Nanobody substitutions against a SiaC family domain

This site on a SiaC family regulatory phosphoprotein domain-containing protein from Bacteroidota sets acidic and nonpolar chemistry side by side. A binder faces a helical surface where glutamates lie among hydrophobic side chains, together with a second helical stretch and an aromatic loop.

Target sequence: MEDLFVQGTDSLPNISFRISGELKITGRALPEDANAFFRPLLDWLRDFSADEINIEFNLDYFNTSVSKQLLDMFKIIEGNPANKVINIKWMYEDGDDEMLESGEIYSEMLKRFHFTFHKYAEIIE

Starting nanobody sequence: QVQLVESGGGLVQAGGSLRLSCAASRRTDDIVITAWFRQAPGKEREFVAKIRWVRGRTTYGDSVKGRFTISRDNAEYLVYLQMDSLKPEDTAVYYCAAAVLPSSRDYEEDFDYWGQGTQVTVSS

Structure prediction before any mutation:
């Protein structure tokens, strides 16, 4: 299996899933069809495993359809016993309490994940 | 299936207070956000307030901030909306809503369960 890269747009996130266990999802997630956008990512993750997984999560916006896909994505990773250590760096813009609290909600659902929360400076227009 | 039931609506004079309650038909760990929306005649549903069950954090719509307080009773799985300093503009049907996953927005379509609504009428 190979690394999975998806180039993002103004409304679609950048994806960098490496077979090493370094997984990144960054940008903004507003796909017209969340199921279609996430399907190849979920399929890749079903075939993937690593002793240590390090996720960088940095979305500044996502809707409920993406929220459901993200939970499915995280559950695939969590449910594979070959994945021994699962770390996630949940990034949020300073002052974005909604994004911070979204990460806290996922943290309660995903007991095998080690969440760390990382604030970054507000992006000015 | 979760059903939400609102209570506490009624007629009140401007400047008065009411407390609304939202009860779930069964205990569920699935709900992560409970919110209040309202709809005045001829208007779209408007976000009023929400509370997040994990840490109890609250968010308010601009038109009610400082006058309304959302709170919860963990033991009874109840959510309250205390409405103070009521104005005629607060007249609406108030709906309880709940979501099972987070979202970056507070739109009607981002909530999974809805109550039937309770009428609040504020006379001048």
């Amino acid at each position: 299996m190979e690394d999975l890269f998806v180039q993002g747009t103004d409304s679609l996130p950048n994806i960098s899933f490496r077979i090493s266990g370094e997984l990144k999802i960054t940008g903004r997630a507003l796909p017209e069809d969340a199921n279609a956008f996430f399907r190849p990512l979920l399929d890749w993750l079903r075939d993937f495993s690593a002793d240590e997984i390090n996720i960088e999560f940095n979305l500044d916006y996502f809707n409920t359809s993406v929220s459901k896909q993200l939970l499915d994505m995280f559950k695939i990773i969590e449910g594979n016993p070959a994945n021994k250590v699962i770390n996630i760096k949940w990034m949020y813009e300073d002052g974005d309490d909604e994004m911070l609290e979204s990460g806290e909600i996922y943290s309660e659902m995903l007991k095998r994940f080690h969440f760390t929360f990382h604030k970054y400076a507000e992006i000015i227009e | 299936q979760v059903q939400l039931v609102e209570s506490g609506g009624g007629l009140v004079q401007a400047g008065g207070s009411l407390r609304l309650s939202c009860a779930a038909s069964r205990r569920t760990d699935d709900i992560v956000i409970t919110a209040w929306f309202r709809q005045a005649p001829g208007k779209e549903r408007e976000f009023v307030a929400k509370i997040r069950w994990v840490r109890g954090r609250t968010t308010y719509g601009d038109s009610v901030k400082g006058r309304f307080t959302i709170s919860r009773d963990n033991a009874e799985y109840l959510v309250y909306l205390q409405m103070d300093s009521l104005k005629p503009e607060d007249t609406a049907v108030y709906y309880c809503a709940a979501a099972v996953l987070p979202s970056s927005r507070d739109y009607e379509e981002d909530f999974d369960y809805w109550g039937q609504g309770t009428q609040v009428t504020v006379s001048s």

Numbering runs sequentially along each chain and follows no antibody scheme. Every structure and effect on binding here comes from computation, not from experiment.

At the start, binder CDR2 residues K50, R52, R55 and R57 form salt bridges among target E98, E101 and E104. CDR1 residues V32 and I33 rest against target I105, while CDR3 reaches target Y61, F62 and both helical stretches. Each variant is built on the current lead, the best design so far, and compared with it.

1. Applied to the starting binder, R52→A in CDR2 is predicted to be strongly beneficial for binding. The arginine pairs with target E98 and E101, whereas alanine only rests against E101. Binder K50 gains a salt bridge to target E101, although binder T59 loses its hydrogen bond to target E98. Removing the arginine may relieve crowding among the positive side chains of CDR2. This variant becomes the current lead.

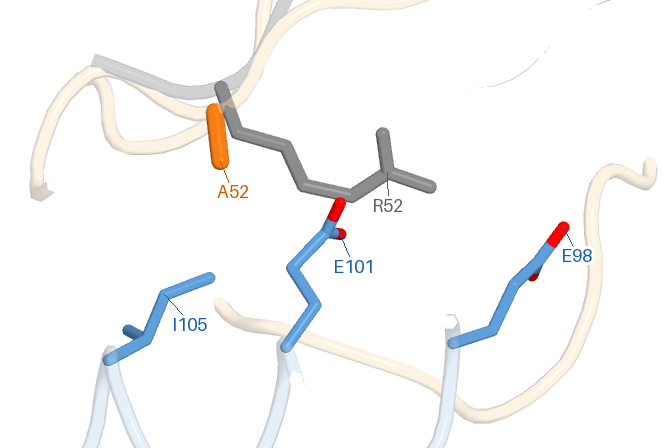
R52→A near target E98, E101 and I105, with the old side chain gray, the new one orange and target residues blue. The close-ups each come from a single predicted structure, whose polar contacts are dashed; only those that persist from model to model count as bonds in the text.

2. Predicted binding with A52→H and the CDR3 substitution Y107→P worsens sharply. Histidine adds contact with target I105, proline gives up a faint contact with target Y61, and binder S104 loses its backbone-to-backbone hydrogen bond with target F62. Renewed bulk in CDR2 or a proline-constrained CDR3 could be responsible. Neither is kept.

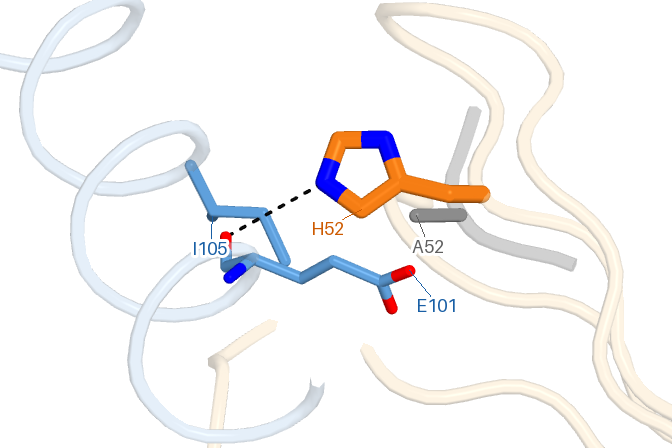
A52→H beside target E101 and I105.

3. For V54→T in CDR2 and S103→E in CDR3, the prediction is weaker binding than the current lead. Threonine preserves the contacts with target I105 and E108. Glutamate loses serine's packing against target N63 and only grazes its neighbors, including target E98. Charge repulsion is plausible, but the pair leaves the cause unresolved and is dropped.

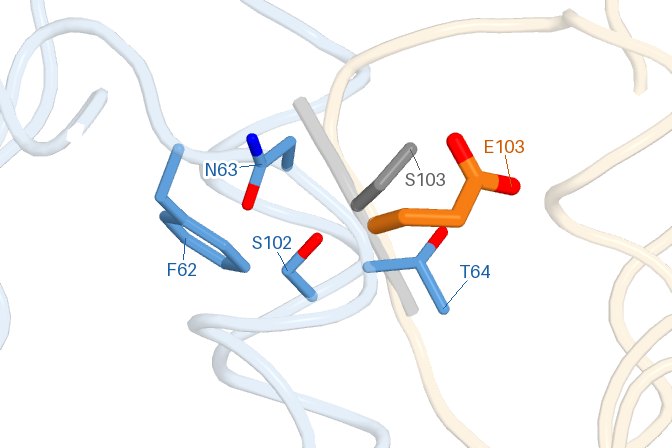
S103→E with target F62, N63, T64 and S102.

4. With I33→L in CDR1 and R105→E in CDR3 introduced, predicted affinity holds about steady. Leucine still meets target I105. Glutamate retains the hydrogen bond and packing with target Y61 but loses the contacts with target N63 and E98. A positive charge at binder position 105 thus appears dispensable in this pairing. The current lead stays.

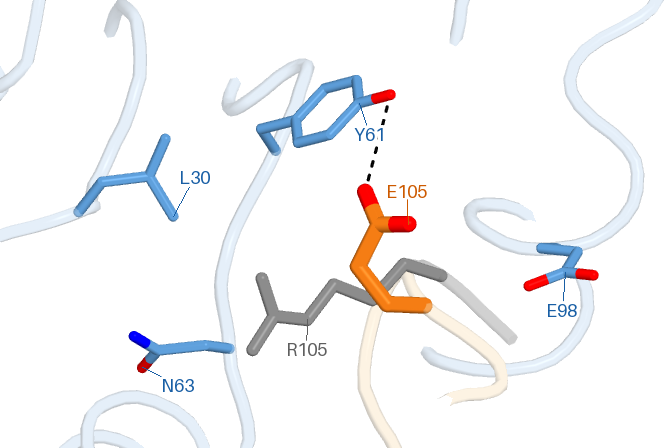
R105→E among target L30, Y61, N63 and E98.

5. Applied to the current lead, L101→Y in CDR3 is predicted to be detrimental to binding. Leucine lies against target S67 and K68, while tyrosine meets target T64, K68 and L71. The larger, rigid ring probably fits this helical surface less well than an aliphatic group, despite its reach. Leucine stays.

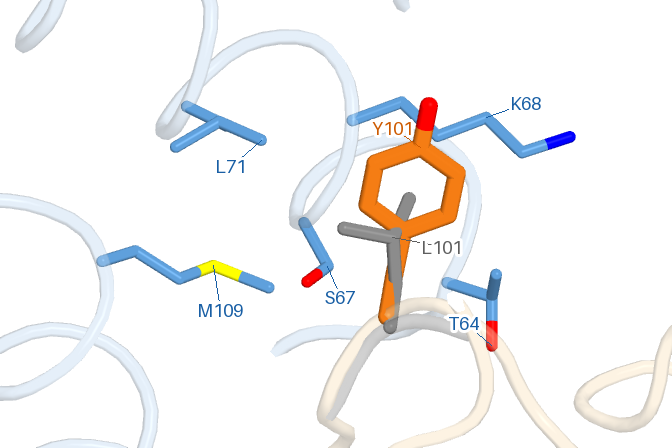
L101→Y with target T64, S67, K68, L71 and M109.

6. Computed binding with K50→R and L101→G worsens greatly. In the current lead, the lysine bridges target E98 and E101 and the leucine covers target S67 and K68. The variant cannot be placed reliably, so its contacts are unknown. Arginine reshapes the charged group and glycine removes a packing side chain, and either could matter. Both are discarded.

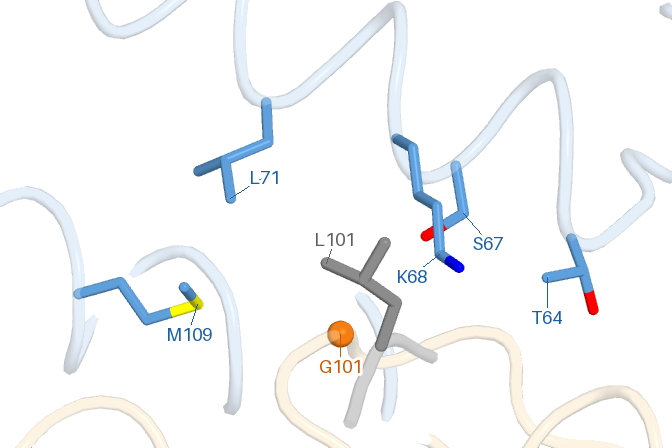
L101→G with target T64, S67, K68, L71 and M109.

7. For T59→N in CDR2, predicted binding is essentially unchanged. Threonine only skims target E98 and E101, whereas asparagine packs against E98 and hydrogen-bonds to it. The new bond may merely repay the cost of stripping water from the polar groups. Threonine is retained.

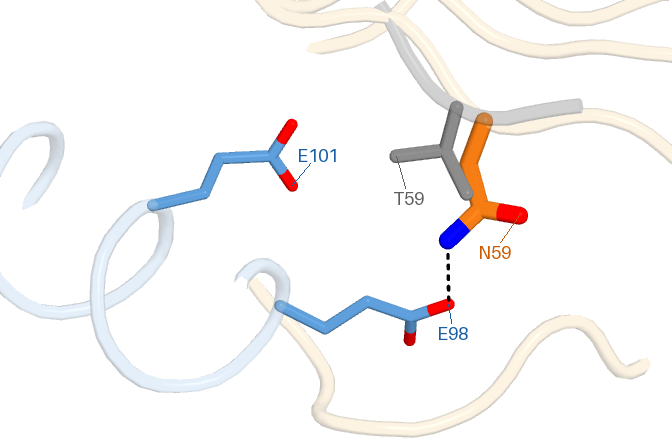
T59→N near target E98 and E101.

8. With V32→L introduced in CDR1, predicted affinity falls. Both side chains rest on target I105, so the contacts do not explain the loss. The shorter, beta-branched valine may fit the local space better, and it stays.

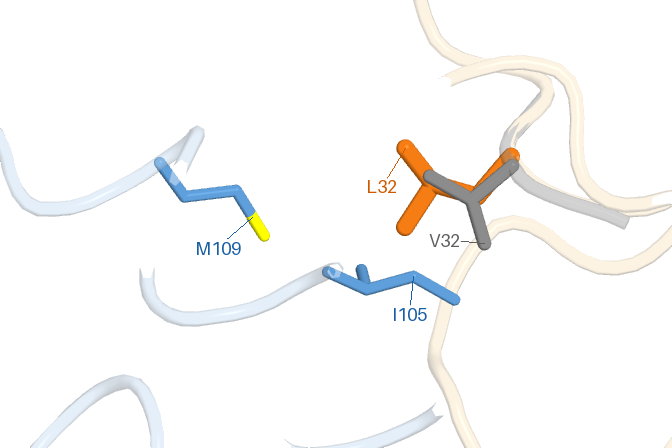
V32→L beside target I105 and M109.

9. Applied together in CDR3, S103→F and S104→A are predicted to be detrimental to binding. Phenylalanine exchanges contact with target N63 for target F62, E98, M99 and S102. Alanine gives up serine's packing against target Y61 and F62 and its hydrogen bonds to the F62 backbone. Either the ring's bulk or the lost loop attachment might account for the result. The pair is dropped.

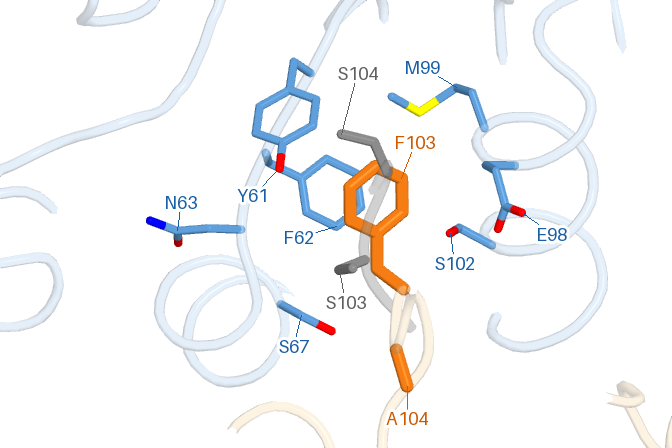
S103→F and S104→A with target Y61, F62, N63, E98, M99 and S102.

10. Modelled binding with P102→N and D106→Y in CDR3 holds. Asparagine keeps proline's backbone hydrogen bond to target S67 and its packing against target I105 and Y106, and adds hydrogen bonds to target S67 and S102. Tyrosine removes a negative charge near target E98. These apparent gains may be offset as binder L101 leaves target S67 and binder D110 loses its bond to the target T64 backbone. The current lead stays.

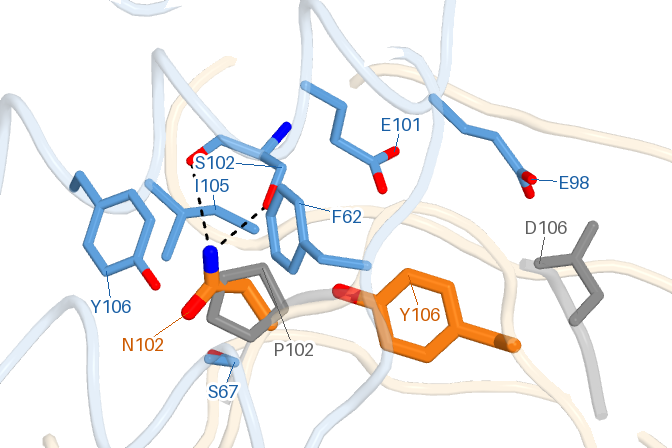
P102→N and D106→Y with target S67, E98, S102, I105 and Y106.

11. For V32→T with K50→Y, the prediction is much weaker binding, and no dependable bound arrangement emerges. Threonine puts a hydroxyl where valine meets target I105, and tyrosine cannot reproduce lysine's salt bridges to target E98 and E101. Lost charge pairing is a plausible cause, though it is not isolated. Neither substitution is kept.

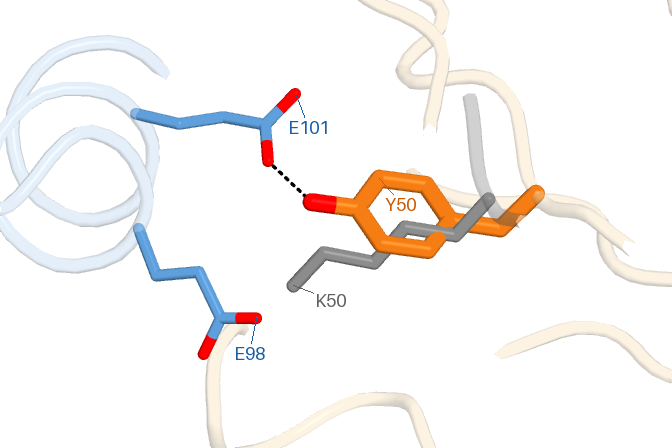
K50→Y near target E98 and E101.

12. With P102→M introduced, predicted affinity falls steeply. Proline nestles against target S102, I105 and Y106 while its backbone bonds to target S67. The methionine variant has no trustworthy placement, which suggests that a long, flexible side chain fits poorly here even when nonpolar. Proline stays.

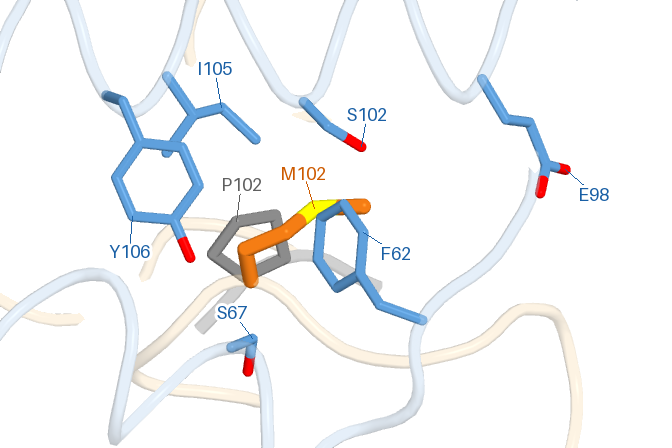
P102→M with target S67, S102, I105 and Y106.

13. Applied to the current lead, P102→R is predicted to be severely detrimental to binding. Arginine brings length and charge to the position where proline meets target I105 and Y106, and the bound geometry is again uncertain. Because compact asparagine is tolerated in variant 10, size seems a likelier problem than loss of the proline ring. The variant is discarded.

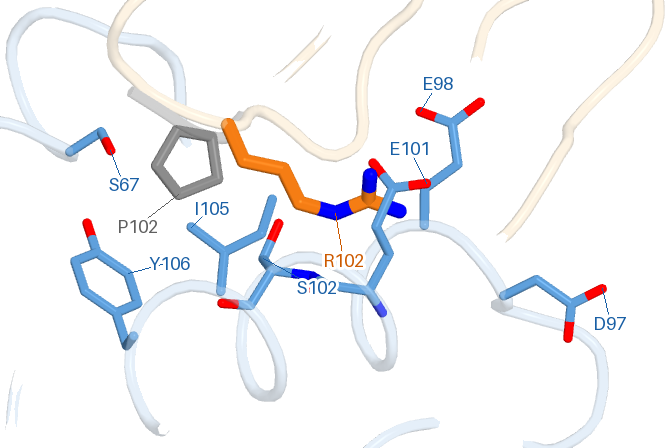
P102→R laid onto the earlier design's pose, with target S67, E98, S102, I105 and Y106.

14. Predicted binding with L101→V and S103→N holds. Valine keeps the contacts with target S67 and K68 and adds L71, while asparagine loses the packing against target N63. Binder D112 gains a salt bridge to target K68, but binder K50 loses its bridge to target E101 and binder S104 its backbone pairing with target F62. Gains and losses appear to cancel, and the current lead stays.

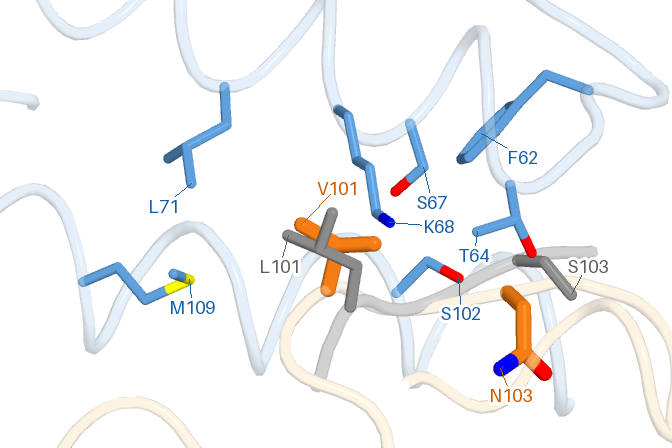
L101→V and S103→N with target F62, T64, S67, K68, L71 and S102.

15. For S104→A with F111→Y in CDR3, the prediction is improved binding. Alanine releases target Y61 and F62 and only brushes target E98 and E101, while neither aromatic residue at binder position 111 makes lasting target contact. CDR2 engages further, with V54 reaching target E104, R57 reaching target D97 and T59 hydrogen-bonding to target E98. Binder D106 also no longer sits near the like charge of target E98. A shift in seating may explain the gain, but S104→A also occurs in the weaker variant 9, and neither substitution can take sole credit. Both enter the current lead.

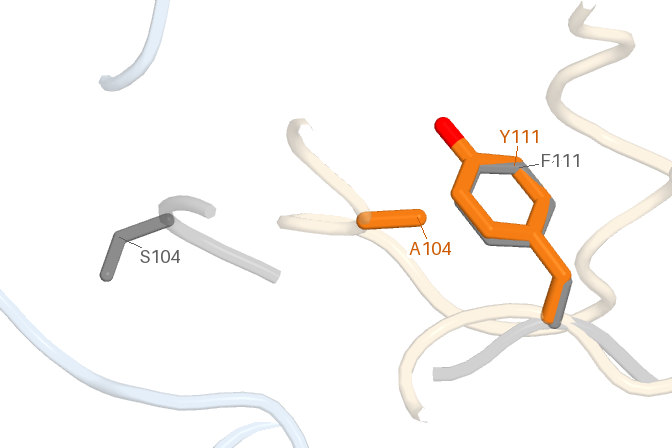
S104→A and F111→Y, with the old binder laid onto the new pose and no target residue close enough to draw.

16. With R55→Y and R57→H introduced in CDR2, predicted affinity drops sharply. In the current lead, binder R55 leans on target E104, while binder R57 forms a salt bridge with it and lies along target D97, L100 and E101. The variant's placement is too uncertain to assign contacts. Removing both positive charges probably spoils the match to this acidic helix, and the arginines stay.

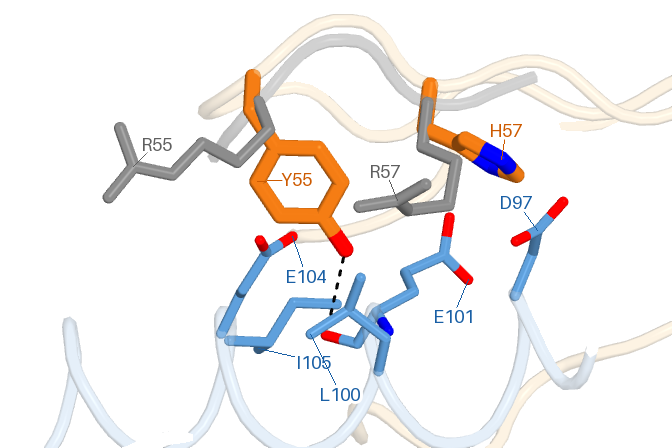
R55→Y and R57→H with target D97, L100, E101, E104 and I105.

17. Applied together in CDR3, V100→K and S103→G are predicted to be beneficial for binding. Lysine, like valine, only grazes target M109. Glycine keeps the backbone hydrogen bond to target S102 but loses contact with target F62, and binder D110 trades its hydrogen bond to target T64 for packing. These contacts do not explain the gain, though backbone freedom or added positive charge near an acidic site might. Both are carried forward.

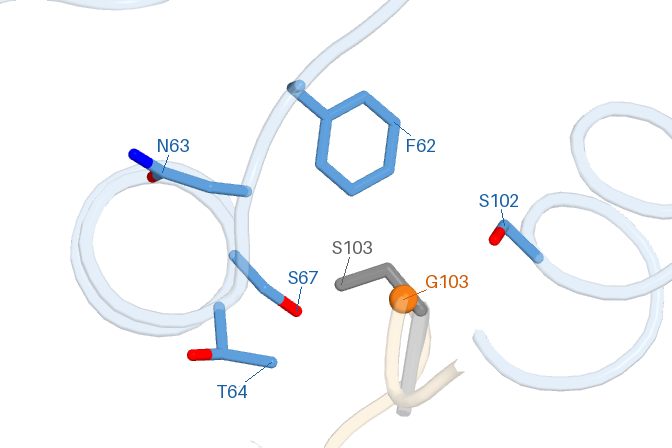
S103→G with target F62, N63, T64, S67 and S102.

18. Computed binding with R57→F and P102→F worsens greatly, leaving no credible bound structure. Phenylalanine cannot replace arginine's salt bridge to target E104. The other ring may be too large for the spot where proline meets target S102, I105, Y106 and M109. Their effects cannot be separated, and neither is kept.

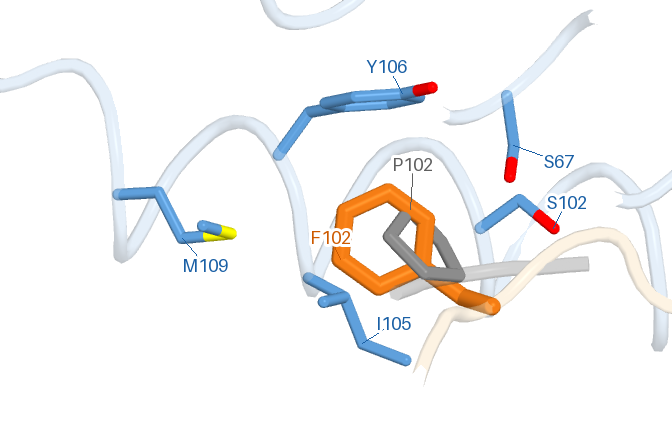
P102→F with target S67, S102, I105, Y106 and M109.

The best design overall is variant 17, which carries R52→A, V100→K, S103→G, S104→A and F111→Y. It is predicted to bind far better than the starting nanobody, and its interface is modelled with confidence.

Final sequence: QVQLVESGGGLVQAGGSLRLSCAASRRTDDIVITAWFRQAPGKEREFVAKIAWVRGRTTYGDSVKGRFTISRDNAEYLVYLQMDSLKPEDTAVYYCAAAKLPGARDYEEDYDYWGQGTQVTVSS

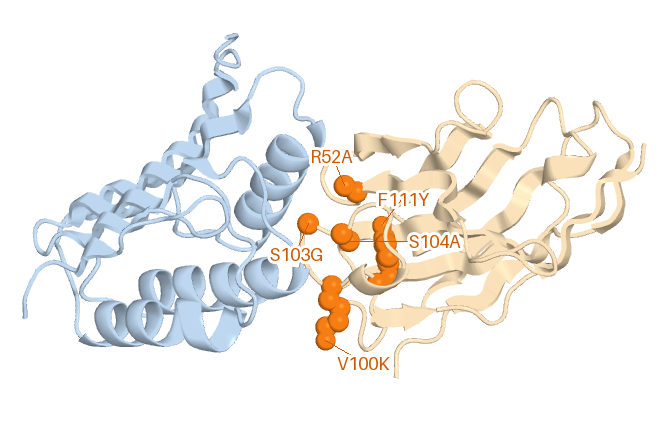
The final complex, with the target pale blue, the binder pale orange and side chains that differ from the start as orange spheres.

Against this target, the predictions favor well-placed positive charge in CDR2, with binder K50 pairing with target E98 and E101, binder R57 with target E104, and binder R55 lying alongside. Binder position 52 does best with a small alanine, even at the cost of salt bridges. Binder V32, I33 and V54 supply nonpolar contact around target I105.

In CDR3, the predictions favor a compact residue at 102, with proline resting against target I105 and Y106 and its backbone bonded to target S67. Binder position 101 suits an aliphatic side chain against target K68 and L71. Small residues at binder positions 103 and 104 are favored in the company of K100 and Y111. The changes to avoid are long or bulky side chains at binder position 102, tyrosine at 101, leucine at 32 and, on evidence from paired substitutions only, replacement of the basic residues at 50, 55 and 57.